The target is a cupin type-2 domain-containing protein from Streptomyces.

Target sequence: MYSDDVDSTLLANGTVDAGLSVRTRGRTRVALHRIDVPAGADSGWHYHPGPVIAVVASGTVTRTLADGTVQTTGAGGVIVELEGPDRVHHFHNYGPRPLTIYALYLPPADAPLFCPAPAPDQTPGPDRPDSEPGSR

Starting nanobody, numbered sequentially along the chain: QVQLVESGGALVQPGGSLRLSCAASGFTSSPGVMRWYRQAPGKEREWVAGMYRFFNIISYEDSVKGRFTISRDDARNTVYLQMNSLKPEDTAVYYCNVDSLREYWGQGTQVTVSS

Backbone model:
């Protein structure tokens, strides 16, 4: 079957009940990721240099925050992550099926999309180096 | 219980190649961040390479770019470091590191580059 029409696809859809306000300063990079997370996979601990808005398209993500708070977000849910090294978090797919997230990143133009960070509850090891670069 | 076991370290001549392996067991989840570190005698442990699966990113320390390659075999739950064009300055104990909800380390494998 062949079609000549515009082909558009709604990738993800969600609602934020409280108002949504996101601000950046200066030159901003805008990146959109589709993230497919296999069952049992995780993100490692990290933070973002700029705000991130994510919509869960399918599956359920478990998000662990720096203070140990655990939140779950299913399909149609929206995750808003504010920037800064004090807002480290960890994503995990504890479900039996793949998780799909669409994430919009708004970092400063020369900053990476995410910065790896130590686990907040772990006693720092004597050998953890601080030289690991973030992604570009 | 979680374990990381490195292997593949050896004595090799300058210009040679080695492949290190890090076998992971006991994880209830598939780790999203997997790294290699190394520690030379009398020096602090330094980061070498990282694989950041959630974000589809691989990153290397400047002195190893183009010579070393990190990779993963999900079926074997194993991380590799392919080291090419080895130099005496690459002599070190190489450590596997996994970041999940906690950080885990292997016991290390010795690489010696010597004529």
């Amino acid at each position: 079957m062949y079609s000549d029409d515009v082909d558009s696809t709604l990738l993800a859809n969600g609602t934020v009940d409280a108002g949504l306000s996101v601000r950046t300063r200066g030159r901003t990079r805008v990146a959109l990721h589709r993230i497919d997370v296999p069952a049992g996979a995780d993100s490692g601990w990290h933070y973002h240099p700029g705000p991130v808005i994510a919509v869960v398209a399918s599956g359920t993500v478990t998000r662990t925050l720096a203070d140990g708070t655990v939140q779950t977000t299913g399909a149609g849910g929206v995750i808003v992550e504010l920037e800064g090294p004090d807002r480290v978090h960890h994503f995990h797919n504890y479900g039996p099926r793949p998780l799909t997230i669409y994430a919009l990143y708004l970092p400063p133009a020369d900053a990476p999309l995410f910065c790896p960070a130590p686990a907040p509850d772990q006693t720092p090891g004597p050998d953890r180096p601080d030289s690991e670069p973030g992604s570009r | 219980q979680v374990q990381l076991v490195e292997s593949g370290g050896a004595l090799v001549q300058p210009g040679g190649s080695l492949r290190l392996s890090c076998a992971a067991s006991g994880f209830t989840s598939s780790p999203g961040v997997m790294r290699w570190y190394r520690q030379a005698p009398g020096k602090e442990r330094e980061w070498v390479a990282g694989m950041y699966r959630f974000f589809n990113i691989i990153s290397y320390e400047d002195s190893v770019k183009g010579r070393f390659t990190i990779s993963r075999d999900d079926a074997r739950n194993t991380v590799y470091l392919q080291m090419n064009s080895l130099k005496p300055e690459d002599t070190a104990v190489y450590y596997c590191n996994v970041d999940s909800l906690r950080e885990y380390w292997g016991q290390g494998t010795q690489v010696t580059v010597s004529s």

All structures and outcomes here are computed predictions, and none has been confirmed by experiment.

## Variant 1: positions 54 and 101

The nanobody received asparagine in place of Phe54 (CDR2) and glutamine in place of Leu101 (CDR3). Phe54 had packed against target Ile35, Val37, Asp42, Ser43 and Phe91, and Leu101 against target Thr64 and His90.

The modelled interface deteriorated sharply, and the starting sequence remained the working design. No reliable pose emerged, perhaps because polar amides replaced two hydrophobic contacts at once.

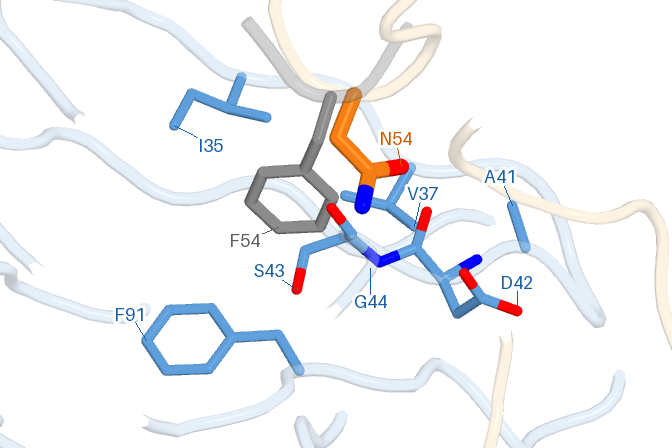
Asparagine in place of Phe54, overlaid on the earlier pose near target Ile35, Val37 and Phe91 (old side chain gray, new orange, target blue). Dashes in these pictures mark polar contacts in a single prediction; the text counts only contacts that most of the models share.

## Variant 2: positions 54 and 57

CDR2 took leucine in place of Phe54 and glutamate in place of Ile57, which had rested on target Phe114 and Ser135.

This variant outperformed the start in silico and became the working design. Leu54 packed on target His46 and Phe91, while Glu57 hydrogen-bonded to target Ser135 and the Arg136 backbone. The pair plausibly kept a hydrophobic contact while giving a polar patch a polar partner.

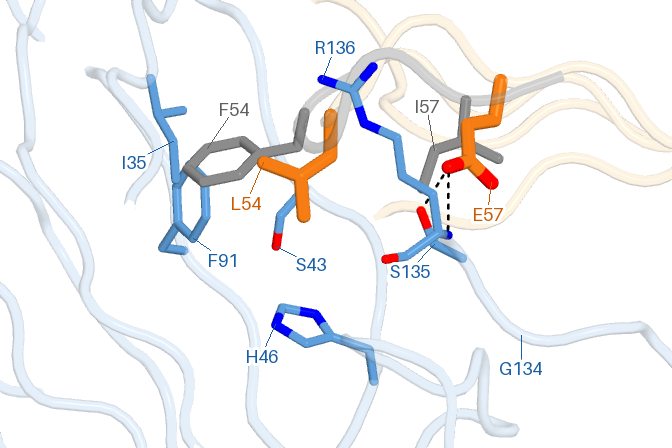
Leu54 and Glu57 with target His46, Phe91, Ser135 and Arg136.

## Variant 3: positions 33 and 55

Next came threonine in place of Val33 (CDR1), which only grazed target Ser43 and Gly44, and leucine in place of Phe55, which lay against target His33, Ile35, Tyr105 and Phe114.

The modelled interface improved, and both changes were carried forward. Thr33 remained peripheral. Leu55 kept the phenylalanine's partners and added target Leu113, suggesting a good fit in this largely hydrophobic pocket, although its contribution was not isolated.

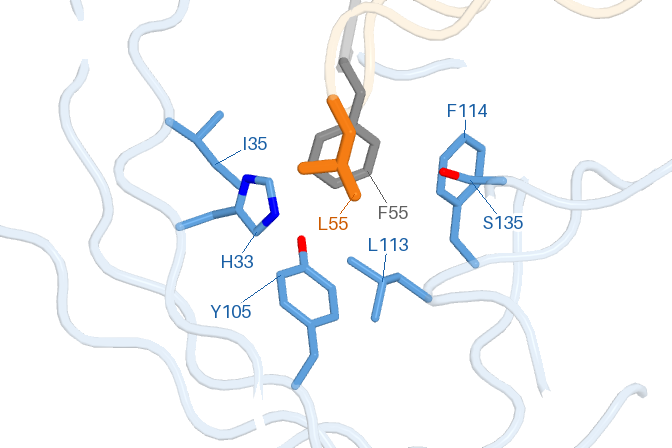
Leu55 among target His33, Ile35, Tyr105, Leu113 and Phe114.

## Variant 4: positions 32 and 55

Tyrosine went in place of Gly32 (CDR1), whose backbone hydrogen-bonded to target Asp42, and phenylalanine in place of the pocket-filling Leu55.

A large predicted loss left the working design unchanged. Tyr32 packed on target Pro38 and Ala41 without the Asp42 bond, and binder Ser30 lost its backbone pairing with target Gly40 and Asp42. Phe55 shifted toward target Ser43 and His46. Either disturbance could have contributed.

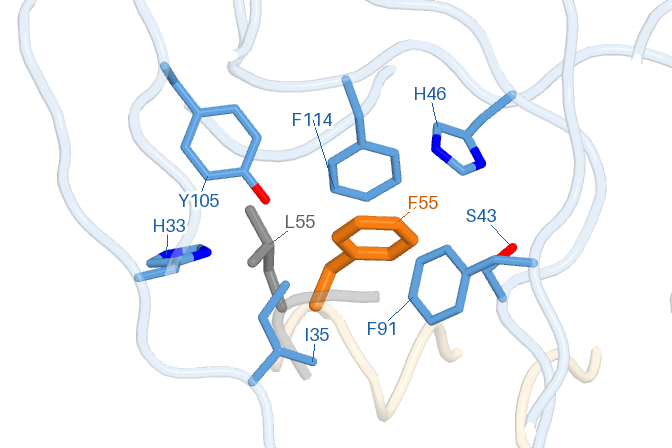
Phenylalanine in place of Leu55, near target Ser43, His46 and Phe114.

## Variant 5: positions 32 and 33

Tyrosine in place of Gly32, the backbone partner of target Asp42, was now paired with valine in place of the lightly engaged Thr33.

The pair underperformed in silico and was dropped. Val33 made the same faint contacts as threonine, while Tyr32 again sat on target Pro38 and Ala41 and the Ser30 backbone bonds disappeared. The bulky ring probably kept CDR1 from lying close to the target loop.

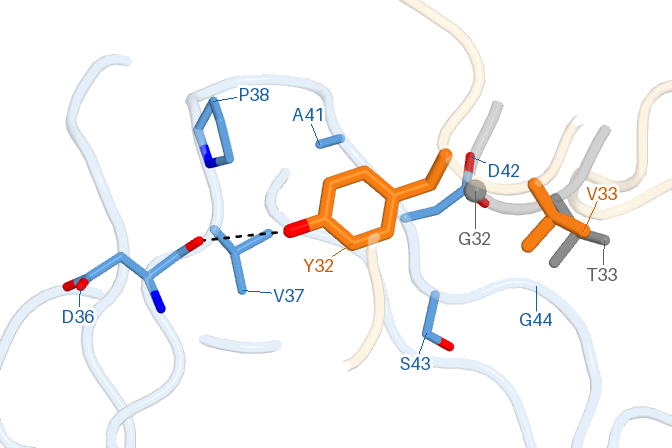
Tyr32 and Val33 beside target Pro38, Ala41, Asp42 and Ser43.

## Variant 6: positions 33, 54 and 57

This variant carried serine in place of the peripheral Thr33, proline in place of Leu54 and glycine in place of Glu57. Leu54 had contacted target His46, Phe91 and Phe114; Glu57 had hydrogen-bonded to target Ser135.

The combination was predicted to be severely damaging and was discarded. With no dependable pose, the cause was uncertain, but proline restricts a backbone and glycine loosens it, so CDR2 may have changed shape.

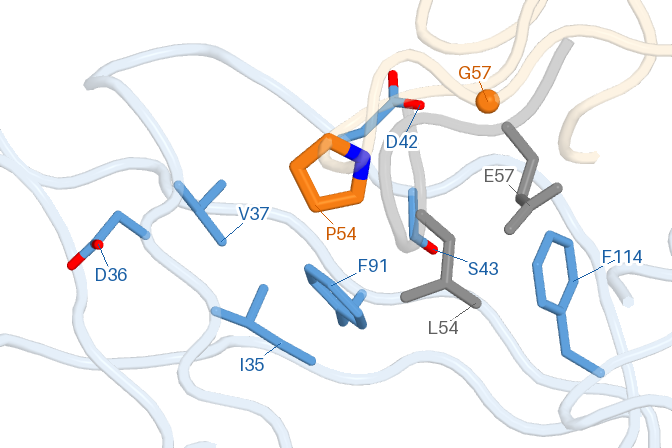
Pro54 and Gly57, overlaid on the earlier pose near target Ile35, Phe91 and Phe114.

## Variant 7: positions 32 and 101

Tyrosine in place of Gly32, which bonded to target Asp42, came with glycine in place of Leu101, which packed on target Trp45, Thr64 and His90.

These changes were predicted to impair binding greatly and were not kept. Gly101 gave up the side-chain packing but made backbone bonds to target Asp42 and Trp45. The Ser30 bonds vanished again, so the recurring CDR1 disturbance could explain the loss without implicating Gly101.

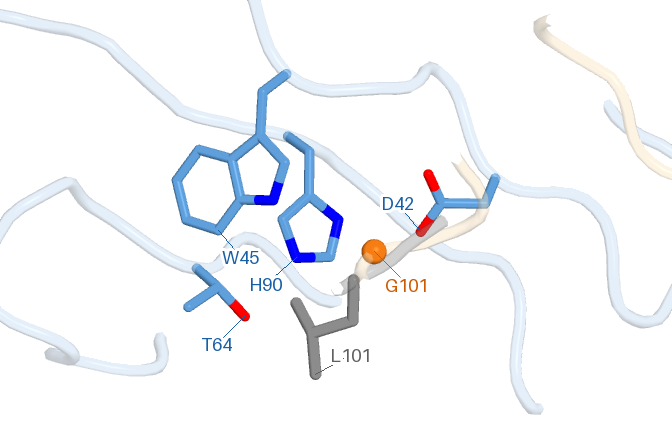
Glycine in place of Leu101, near target Asp42, Trp45, Thr64 and His90.

## Variant 8: positions 32, 55 and 102

The changes were tyrosine in place of Gly32, phenylalanine in place of Leu55 and lysine in place of Arg102 (CDR3). The old residues had, respectively, bonded to target Asp42, filled the pocket by target Tyr105 and brushed target Gln122.

The variant fell far below the working design in silico. Lys102 found no lasting partner, Phe55 left target Ile35, Tyr105 and Leu113, and CDR1 lost the same backbone bonds. The problems of variant 4 apparently recurred.

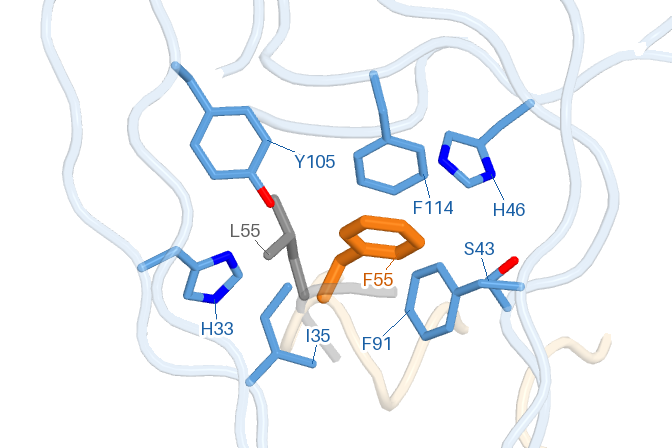
Phenylalanine in place of Leu55, with target His33, Ser43, His46 and Phe114.

## Variant 9: positions 29, 31 and 32

CDR1 received asparagine in place of Ser29, methionine in place of Pro31 and alanine in place of Gly32. Ser29 and Pro31 had only skimmed the target loop around Asp42, to which Gly32 bonded.

The modelled interface deteriorated markedly, and none was retained. Met31 packed on target Val37, Pro38 and Ala41, but Asn29 hardly engaged, Ala32 had no stable contact and the Ser30 bonds were lost. Even a methyl group may be too much at position 32, though removing the proline could also have reshaped the loop.

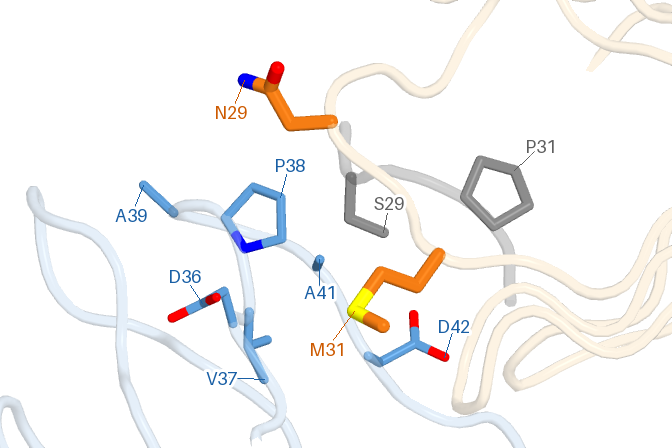
Met31 and Asn29 near target Val37, Pro38 and Ala41, with the earlier binder overlaid on the new pose.

## Variant 10: positions 99 and 100

CDR3 took leucine in place of Asp99, which hydrogen-bonded to the target Trp45 backbone, and threonine in place of Ser100, which hydrogen-bonded to target Asp42.

The result was a large predicted loss, so both were set aside. Leu99 packed on Trp45 and Thr100 made only glancing contacts, while binder Glu103 and Trp105 stopped packing on target Arg128. Hydrophobic contact seemed a poor substitute for the hydrogen bonds.

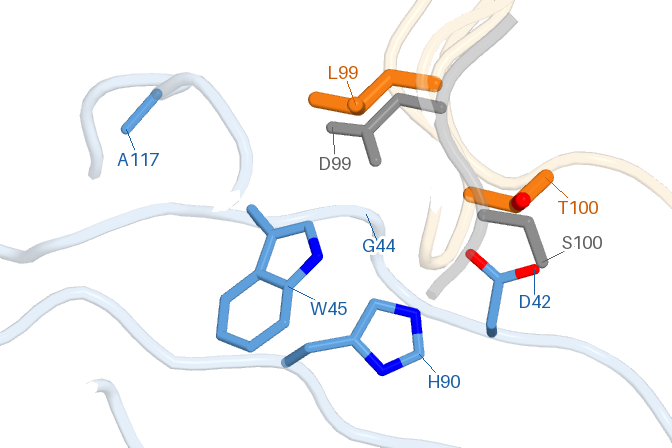
Leu99 and Thr100 with target Asp42, Gly44, Trp45 and His90.

## Variant 11: positions 52 and 55

Threonine went in place of Tyr52 (CDR2), which packed on target Phe114 and Pro116 and hydrogen-bonded to target Glu132. Lysine went in place of Leu55, the pocket's occupant.

This pair badly underperformed in silico and was abandoned. No trustworthy pose was found. Threonine probably could not span the tyrosine's contacts, and lysine would bring a charge into mostly nonpolar surroundings.

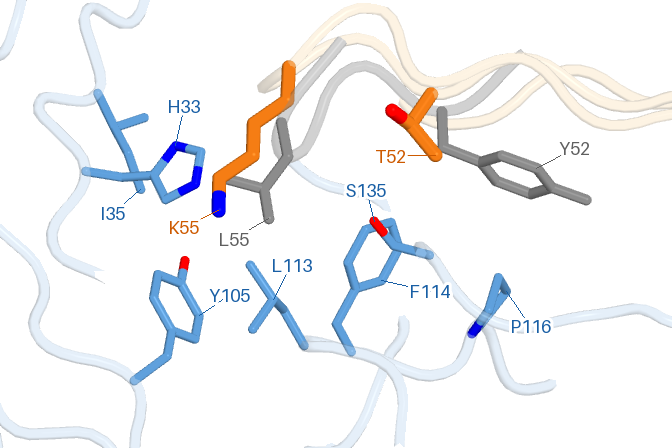
Thr52 and Lys55, overlaid on the earlier pose near target Tyr105, Leu113, Phe114 and Pro116.

## Variant 12: positions 30, 100 and 101

This variant combined tyrosine in place of Ser30, histidine in place of Ser100 and glycine in place of Leu101. Ser30 had paired with the backbone of target Gly40 and Asp42, Ser100 had bonded to Asp42, and Leu101 had packed on target Trp45, Thr64 and His90.

The trio was predicted to be advantageous and entered the working design. His100 both bonded to and packed on Asp42, Gly101 made backbone bonds to Trp45 and His90, and binder Glu103 reached target Ala119. A closer-fitting CDR3 may have been responsible. Tyr30 made only slight contact, so the Ser30 bonds appeared dispensable here, and their loss alone may not explain the Gly32 results.

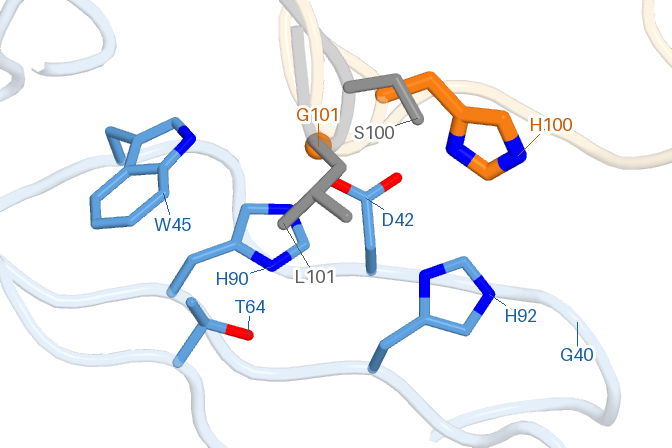
His100 and Gly101 with target Asp42, Trp45 and His90.

## Variant 13: positions 55, 59 and 103

Isoleucine went in place of the pocket residue Leu55, isoleucine in place of Ser59 (CDR2), which grazed target Pro133, and lysine in place of Glu103 (CDR3), which formed a salt bridge with target Arg128.

A steep predicted loss ruled the set out, and no convincing pose remained. Reversing the charge facing Arg128 was a likely cause, although isoleucine's branching might also have fitted the pocket poorly.

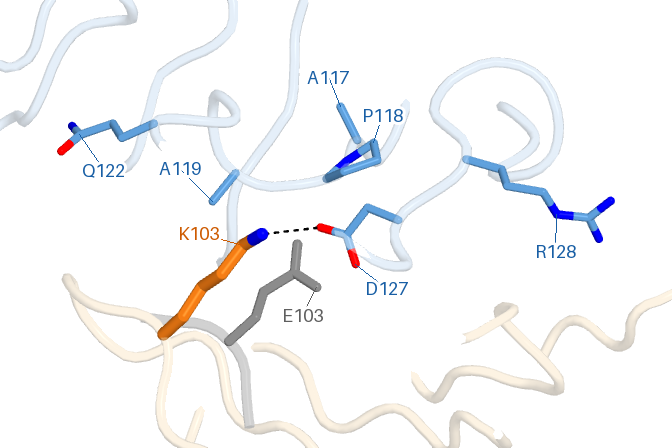
Lysine in place of Glu103, near target Ala119, Gln122 and Arg128.

## Variant 14: positions 52 and 99

The nanobody received phenylalanine in place of Tyr52 and leucine in place of Asp99. The old side chains had hydrogen-bonded to target Glu132 and the target Trp45 backbone, respectively.

The changes were predicted to be highly damaging and were rejected. The pose could not be established, but neither new side chain can hydrogen-bond, which suggests that at least one of those bonds mattered.

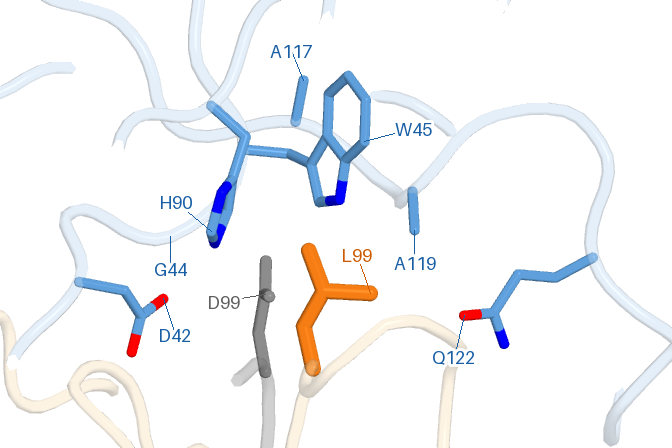
Leucine in place of Asp99, overlaid on the earlier pose near target Asp42, Gly44 and Trp45.

## Variant 15: positions 35 and 102

Methionine went in place of Arg35 (CDR1), which formed a salt bridge with target Glu132 and bonded to the target Ala117 backbone. Tyrosine went in place of Arg102, which brushed target Gln122.

The modelled interface deteriorated, and the working design stood. Tyr102 packed on Gln122, but Met35 scarcely reached Glu132, and binder Trp105 moved off target Arg128. The lost salt bridge probably outweighed the added packing.

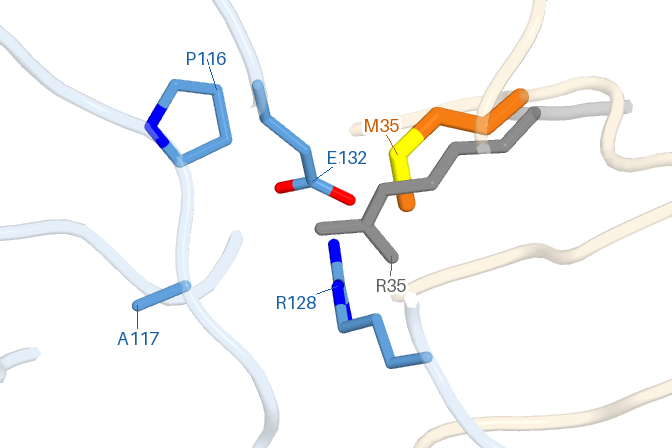
Methionine in place of Arg35, near target Ala117, Arg128 and Glu132.

## Variant 16: positions 33, 54 and 57

The changes were histidine in place of the peripheral Thr33, methionine in place of Leu54 and threonine in place of Glu57. Leu54 had packed on target Ser43, His46, Phe91 and Phe114, and Glu57 had bonded to target Ser135.

Binding was predicted to be greatly impaired, and none was adopted. Binder His33 bonded to the Ser43 backbone, Met54 reached target Tyr105, and Thr57 kept the Ser135 bond. Binder Tyr37 and Glu103 lost bonds to target Arg128 and Ala119, respectively, but the contacts did not explain so large a drop.

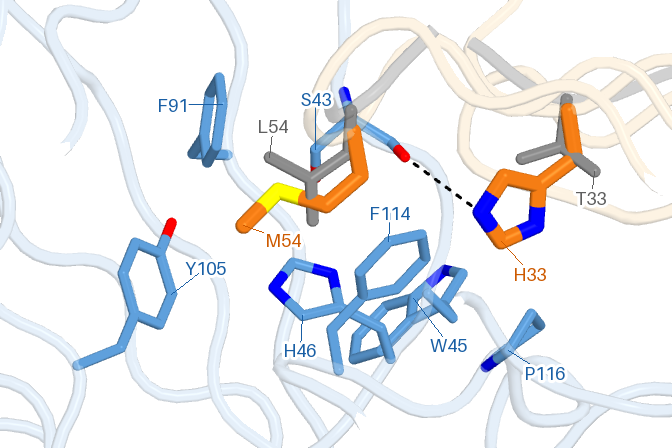
Met54 and binder His33 with target Ser43, His46, Phe91 and Pro116.

## What the target wants

The best design was variant 12, which far outperformed the start in silico with a confidently modelled interface. It carried Tyr30, Thr33, Leu54, Leu55, Glu57, His100 and Gly101.

Its sequence: QVQLVESGGALVQPGGSLRLSCAASGFTSYPGTMRWYRQAPGKEREWVAGMYRLLNEISYEDSVKGRFTISRDDARNTVYLQMNSLKPEDTAVYYCNVDHGREYWGQGTQVTVSS

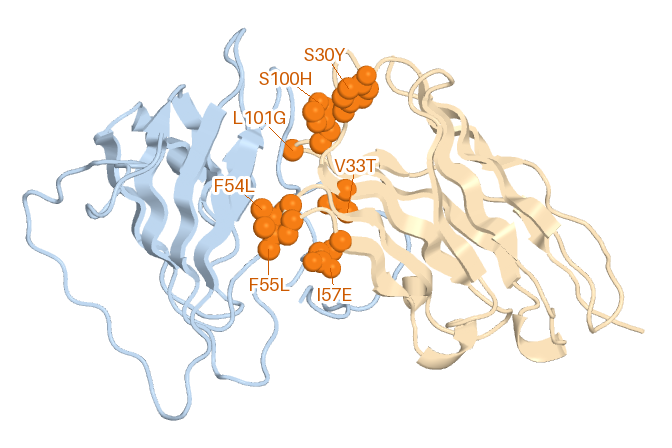
The whole complex, with the target pale blue, the binder pale orange and side chains differing from the start as orange spheres.

Because changes always came in groups, individual preferences are inferences. The predictions favor leucines at binder positions 54 and 55, against the hydrophobic surface around target Phe91, Tyr105 and Phe114. Beside them, Tyr52 offers a ring to target Phe114 and Pro116 and a hydroxyl to Glu132, while Glu57 supplies a polar partner for target Ser135.

Along the target loop from Asp42 to Trp45, they favor close hydrogen bonding: glycine at binder positions 32 and 101, with polar Asp99 and His100. They also favor complementary charges, with binder Arg35 facing target Glu132 and binder Glu103 facing target Arg128.

The predictions argue against a side chain at binder position 32, asparagine or proline at 54, lysine at 55, leucine at 99, replacing Tyr52, and breaking either salt bridge.